# Design review: a minibinder for a Haloferacales SnoaL-like polyketide cyclase

The surface this binder covers is a stretch of β-sheet, bordered by helices and loops, on a SnoaL-like polyketide cyclase from Haloferacales. Its strands carry valines, glycines and aromatic residues alongside several polar and charged side chains. The binder is a helical minibinder of 67 residues.

Target sequence: MDESVRTRAEELQREYTETVWNRGEVDGADEHFADDVVVHDVPQTADYEGRDAFKQWVQEIRTAFPDFEVDVEGVVVGDDAIVARWVARGTNEGELSAFGVPPTGESVEWSGVTVYEMEGEEIVEAWWYYDMLGLLTQLGTIPEAPTA

Starting binder sequence: SLLDELRRIVSDAIRDNGDDPVAVQRQLLRGVSELYRERGLTPEEAREAYARVLDGFAAYVRRLESR

Modelled complex:
Amino acid sequence: MDESVRTRAEELQREYTETVWNRGEVDGADEHFADDVVVHDVPQTADYEGRDAFKQWVQEIRTAFPDFEVDVEGVVVGDDAIVARWVARGTNEGELSAFGVPPTGESVEWSGVTVYEMEGEEIVEAWWYYDMLGLLTQLGTIPEAPTA
Amino acid sequence: SLLDELRRIVSDAIRDNGDDPVAVQRQLLRGVSELYRERGLTPEEAREAYARVLDGFAAYVRRLESR
Repeated sequence: MDESVRTRAEELQREYTETVWNRGEVDGADEHFADDVVVHDVPQTADYEGRDAFKQWVQEIRTAFPDFEVDVEGVVVGDDAIVARWVARGTNEGELSAFGVPPTGESVEWSGVTVYEMEGEEIVEAWWYYDMLGLLTQLGTIPEAPTA
Repeated sequence: SLLDELRRIVSDAIRDNGDDPVAVQRQLLRGVSELYRERGLTPEEAREAYARVLDGFAAYVRRLESR
């Protein structure tokens, strides 16, 4: 029972990621997210309140990176939480408005961890932890940090 | 130093909460927020702080995956 619940939770997480992020079918979020979900963009210290705000962010990312892909490399399932570790990649052929980045033509790869708080099979809150410094450095908007 | 404080924040969160990643991330967020308020971090220092916390949290998640 517990193992089959864990397997189902991971399947839903991977399905949501593929449908919404990789195929850009943003209305797929309606099957996975609470209407009043809150998503915390931790590096930007910004919140996306509600499914519509989340969908707009997905669309903004896919505008900036029309070939955007994210691979979920690992999933941890807890009682009321899912934690996904991922790597994203894309080519900056559109404007990334949130960071004021014009189309640079750069191909980039960045990683992150997302914590999803669950009520049953529904996502009610999420926290995005991602390598914003690495992303912006590759885009040429922040110099690479020196290694010690 | 800021780096030492960030390492302590990460290690404390993992020590205090064990195999509960939601509790770990909540303690990490509180720790970084408090550090930001107390030290008055610049935007670039804040970005670096979150990057360091991400590294620690990702390593923790990897260890949970291998269990």

All structures here are modelled, and every effect on binding is predicted from those models rather than measured. Each trial is built on, and compared with, the baseline, meaning the best design so far.

## Trial 1: Q25N, Y50F, R62Y and E65M

Q25N sits in binder helix 2, and Y50F, R62Y and E65M in helix 3. The starting design has no reliable placement on the target, so the old contacts are unknown. The variant shows poorer predicted binding, and the baseline stays. Its placement is also uncertain, leaving no contacts to explain the loss.

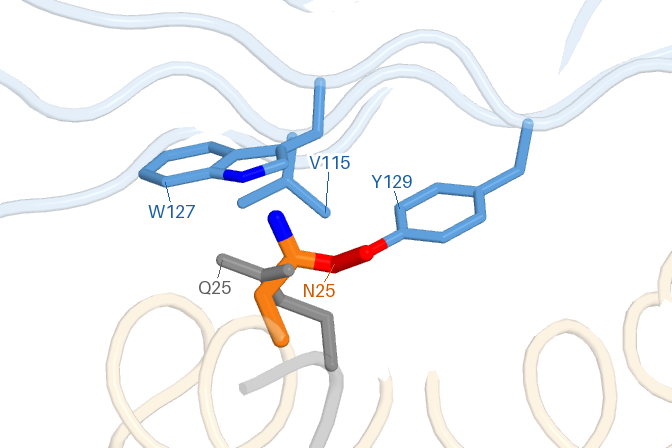
Q25N is shown with target V115, W127 and Y129, with the old side chain in gray, the new one in orange and target residues in blue. Only one of the repeated predictions is pictured each time, with dashes for its possible hydrogen bonds; the description keeps to bonds found in a majority of the models.

## Trial 2: R26Y

R26Y exchanges a helix 2 arginine, whose contacts are likewise unknown, for an uncharged aromatic residue. Assuming the binder acquires R26Y, the complex is expected to be less stable, so the substitution is dropped. No dependable binding mode emerges to suggest why.

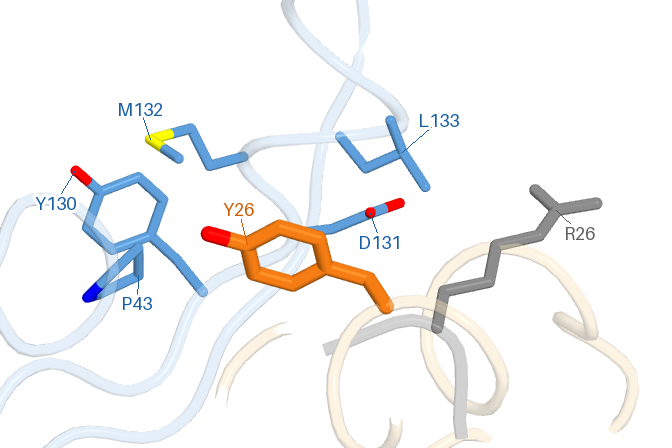
R26Y is shown with target P43, Y130, D131, M132 and L133, with the old binder laid onto the new pose.

## Trial 3: A58R

A58R puts a long, positive side chain in helix 3, replacing an alanine with no assignable contacts. Introducing A58R raises the binder's predicted affinity, and this variant becomes the baseline.

The binder now has a defined position. Its R58 forms a salt bridge with target E73, hydrogen bonds to the backbone of W86 and G112, and lies against R85, S111, G112 and V113. These interactions probably anchor the helix, outweighing repulsion from target R85.

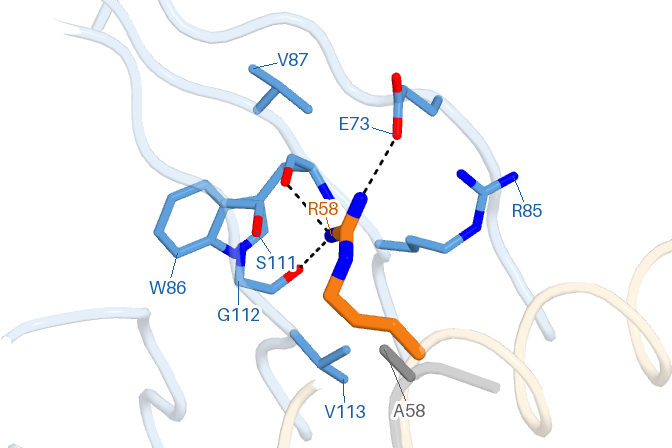
A58R is shown with target E73, R85, W86, S111, G112 and V113.

## Trial 4: Q25L, L29I, L54Q and R62E

In helix 2, binder Q25 touches target V115, W127 and Y129, hydrogen bonding to the tyrosine, while binder L29 meets target V42 and Y129. In helix 3, binder L54 covers target G112, V113, Y129, Y130 and D131, and binder R62 rests on target R85.

Computed for Q25L, L29I, L54Q and R62E together: much weaker binding. The baseline is unchanged. The variant cannot be placed reliably, and this trial alone cannot divide the blame.

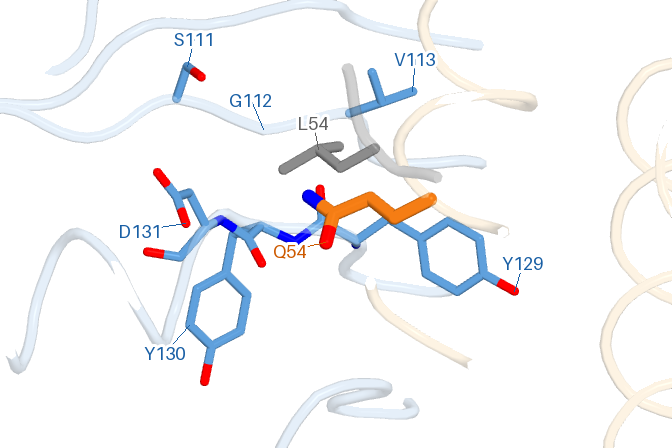
L54Q, from this set of substitutions, is shown with target S111, G112, V113, Y129, Y130 and D131.

## Trial 5: L54Q

L54Q alone puts a polar amide where leucine contacts target G112, V113 and Y129 through D131. Following L54Q, the binder is predicted to bind far more weakly, and the baseline stays. The defined binding mode disappears, which suggests that this baseline depends on the leucine's nonpolar packing.

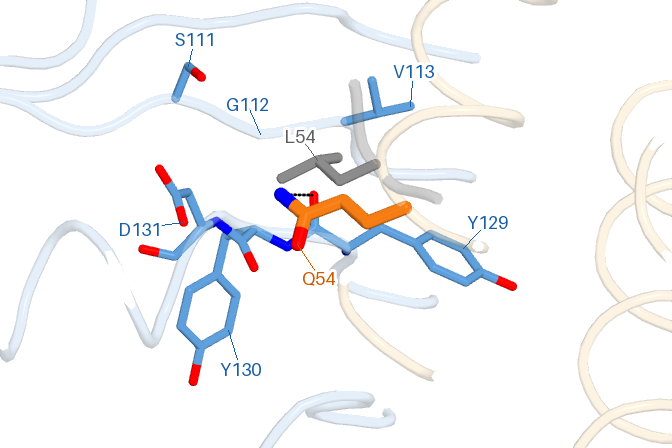
L54Q alone is shown with target S111, G112, V113, Y129, Y130 and D131.

## Trial 6: V22L, E44L, R47L and L54Q

Here L54Q comes with V22L in helix 2 and E44L and R47L in helix 3. Binder V22 only grazes target A81 and V115, binder E44 has no consistent partner, and binder R47 touches target M132. L54 sits on the sheet as before. The variant shows better predicted binding, and all four substitutions join A58R in the baseline.

Binder L22 reaches target D80, A81, V115, E117 and W127. Binder L44 meets target A145, and binder L47 spans target M132 and L133. Binder Q54 hydrogen bonds to the side chain and backbone of target S111 and leans on Y129 and Y130. Binder R26 also gains a salt bridge to target E117.

The new leucines may hold the binder where glutamine can satisfy its hydrogen bonds, which would explain why L54Q is harmful alone but acceptable here. No single substitution can be credited with the gain.

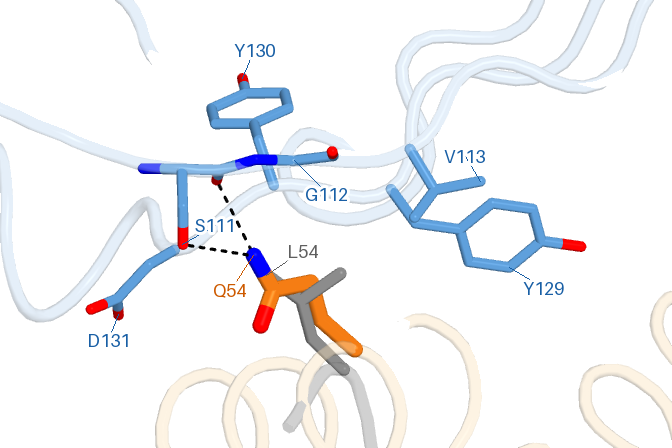
L54Q, made alongside V22L, E44L and R47L, is shown with target S111, G112, V113, Y129, Y130 and D131.

## Trial 7: L22V, Q25E, Y50I and A51E

L22V shortens the leucine just described, and Q25E puts a charge against target V115, W127 and Y129. Y50I removes a ring from target V42 and P43, while A51E replaces an alanine that brushes target D131. With these substitutions, the complex is expected to be far less stable, and none is kept.

The binder's position becomes uncertain. Lost packing, a buried charge at position 25 and repulsion between binder E51 and target D131 are all plausible causes.

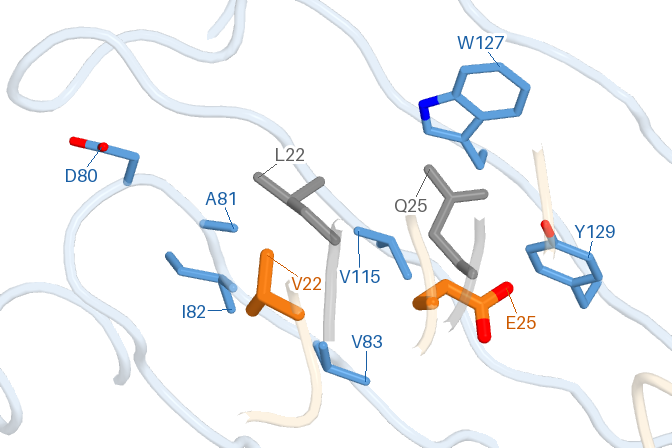
L22V and Q25E are shown with target D80, A81, V83, V115, W127 and Y129.

## Trial 8: E65D

Binder E65, near the end of helix 3, lies over target G74 and V76 and forms a salt bridge with R85. Introducing E65D sharply lowers predicted affinity, so glutamate stays.

Aspartate keeps the salt bridge but loses the packing, and binder L22 loses contact with target D80. Charge alone seems insufficient: glutamate's extra methylene probably lets it pair with the arginine while resting on the sheet.

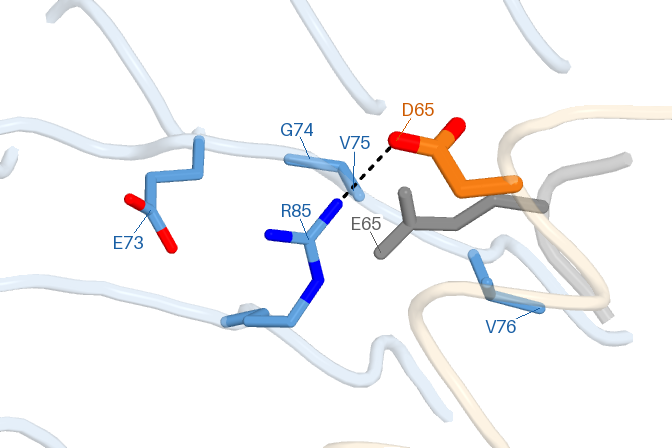
E65D is shown with target E73, G74, V76 and R85.

## Trial 9: L47Y

Binder L47 sits against target M132 and L133, both in a helix. Computed for L47Y: much weaker binding. The baseline keeps leucine.

Tyrosine touches the same residues, so the contacts do not explain the loss. Its rigid ring or hydroxyl may fit this nonpolar patch poorly.

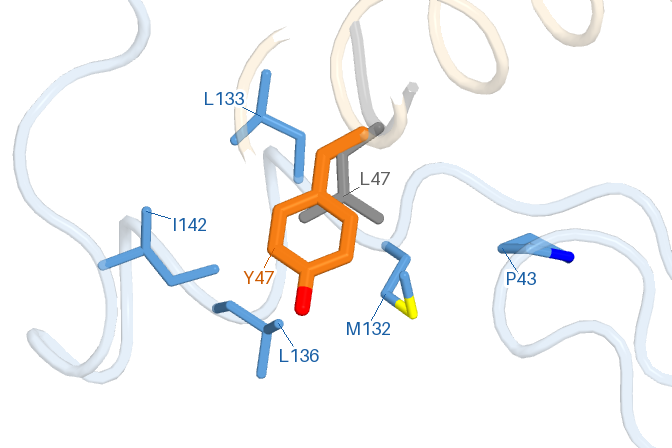
L47Y is shown with target P43, M132, L133, L136 and I142.

## Trial 10: L64F

L64F enlarges a helix 3 side chain that touches target V76. Following L64F, the binder is predicted to bind far more weakly, and leucine is retained. The variant has no trustworthy placement. Both residues are hydrophobic, so the ring's size or shape is the likelier problem.

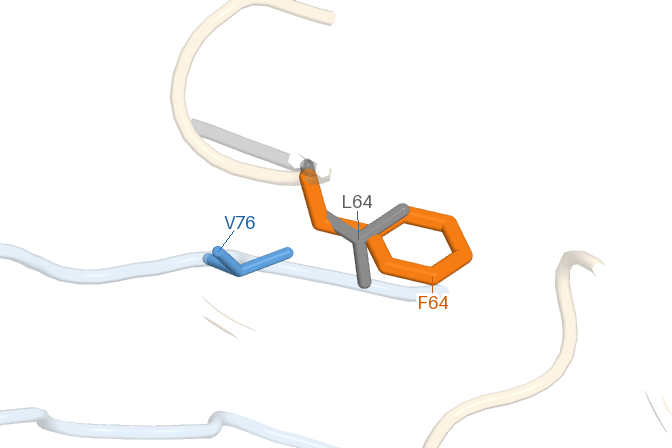
L64F is shown with target V76.

## Trial 11: R62Q

R62Q neutralizes a binder arginine that rests against the similarly charged target R85. The R62Q variant shows essentially unchanged predicted binding, and the baseline keeps R62.

Glutamine still touches target R85, without the repulsion. The closeness of the positive charges therefore appears to cost little.

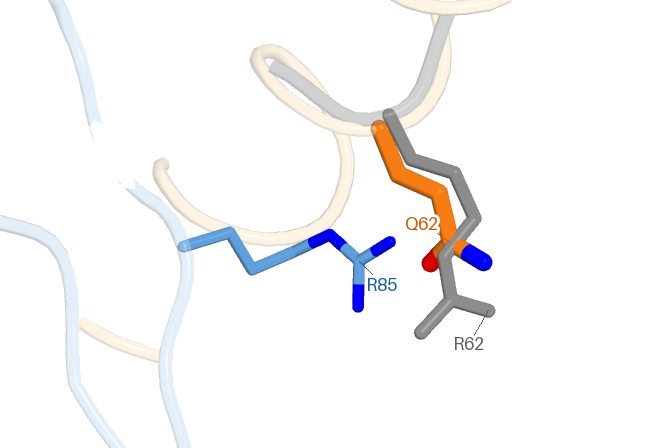
R62Q is shown with target R85.

## Trial 12: R58K

R58K preserves the charge of the binder arginine that pairs with target E73, bonds to the W86 and G112 backbone and touches R85 and V113. Assuming the binder acquires R58K, the complex is expected to be about as stable as before. R58 stays in the baseline.

Lysine gives up the salt bridge and backbone bonds, but touches target V113 and hydrogen bonds to S111, while binder Q54 loses its bonds to that serine. A different polar arrangement can apparently serve, so the salt bridge is not essential.

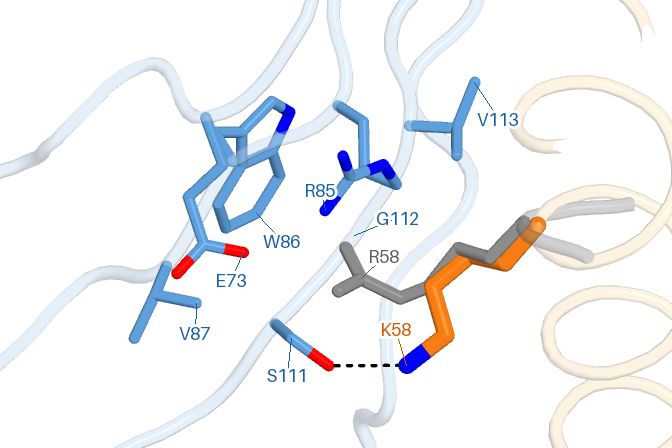
R58K is shown with target E73, R85, W86, S111, G112 and V113.

## Trial 13: R58W

R58W puts a bulky ring in place of the same arginine, with its links to target E73, W86 and G112. Introducing R58W lowers predicted affinity, and it is not carried forward.

Tryptophan covers target S111, G112 and V113 without making polar bonds. Binder Q54 loses its bond to the target S111 side chain and its contact with Y129, and binder E65 leaves target G74. The ring probably unsettles its neighbors as well as forfeiting hydrogen bonds.

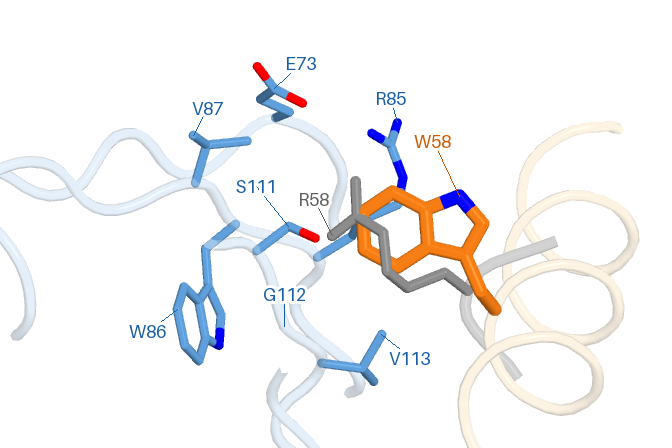
R58W is shown with target E73, R85, W86, S111, G112 and V113.

## Trial 14: R58I

R58I places a short, branched hydrocarbon where arginine reaches target E73 and the sheet's backbone. Computed for R58I: weaker binding. The baseline is unchanged.

Isoleucine touches only target V113, and binder Q54 trades its bond to the target S111 side chain for one to the Y130 backbone. Alanine, tryptophan and isoleucine all trail arginine while lysine roughly matches it, suggesting a preference for a long, positive hydrogen bond donor.

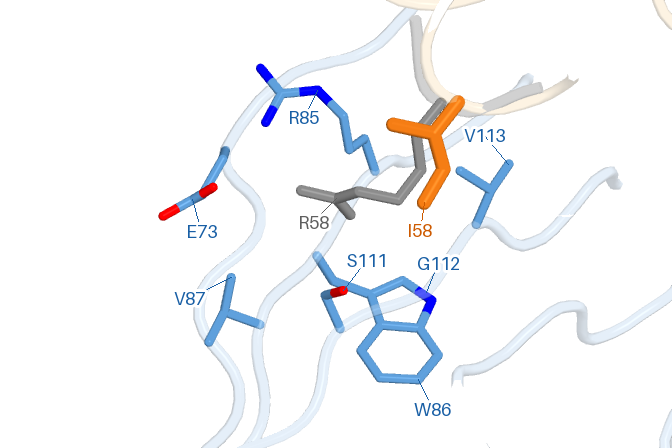
R58I is shown with target E73, R85, W86, S111, G112 and V113.

## Trial 15: F57M

Binder F57, in helix 3, presses on target V113, V115 and Y129. Following F57M, the binder is predicted to bind far more strongly, and this variant becomes the baseline.

Methionine keeps target V113 and Y129, although neither it nor binder L22 now touches target V115. Meanwhile, binder V53 gains contact with target Y129, and binder V61 with target V113. The slimmer, flexible side chain probably lets helix 3 settle more closely onto the sheet.

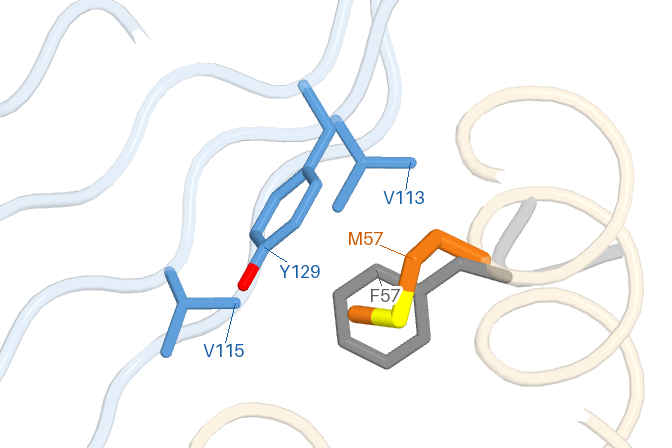
F57M is shown with target V113, V115 and Y129.

## Trial 16: Q25L

Q25L removes the binder amide that lies among target V115, W127 and Y129 and hydrogen bonds to the tyrosine. The Q25L variant shows much poorer predicted binding, so glutamine stays.

The binder no longer has a well-defined position. Although the surroundings are largely nonpolar, the hydrogen bond probably helps locate helix 2. The losses with asparagine and glutamate are consistent with a need for glutamine's length and neutral amide, but both came with other substitutions.

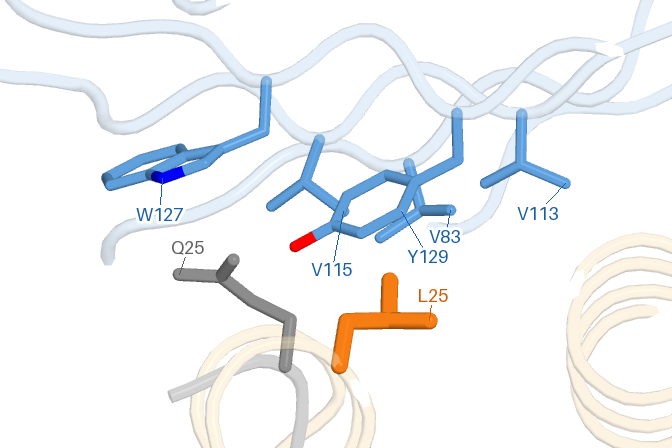
Q25L is shown with target V83, V113, V115, W127 and Y129.

## The resulting design

The best design overall comes from trial 15 and carries V22L, E44L, R47L, L54Q, F57M and A58R. Its predicted binding is far better than the starting design's, and its interface is modelled with confidence.

Final binder sequence: SLLDELRRIVSDAIRDNGDDPLAVQRQLLRGVSELYRERGLTPLEALEAYARVQDGMRAYVRRLESR

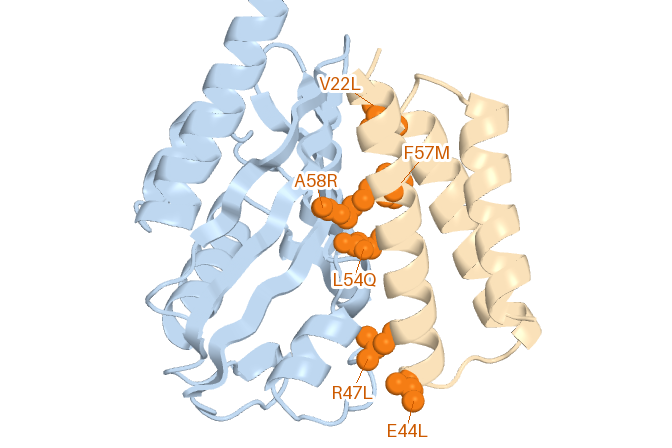
The whole final complex is shown with the target in pale blue, the binder in pale orange and side chains that differ from the start as orange spheres.

## What this target wants from a binder

The predictions favor helices 2 and 3 lying across the sheet around target V113 and Y129. At the center, they prefer flexible methionine to phenylalanine at binder position 57, flanked by V53 and V61. They also favor binder Q25, hydrogen bonded to target Y129. Binder Q54 can bond to target S111, but it is favored only in combination with leucines at 22, 44 and 47, and the contact from L44 is not evident in the final model.

Near target E73 and R85, the predictions favor a long, positive side chain at binder position 58, either arginine or lysine, and glutamate at 65 for both charge and reach. Binder position 62 accepts arginine or glutamine.

The binder changes to avoid, on these predictions, are tyrosine at 47, phenylalanine at 64, leucine at 25, aspartate at 65, nonpolar residues at 58, and glutamine at 54 without supporting substitutions.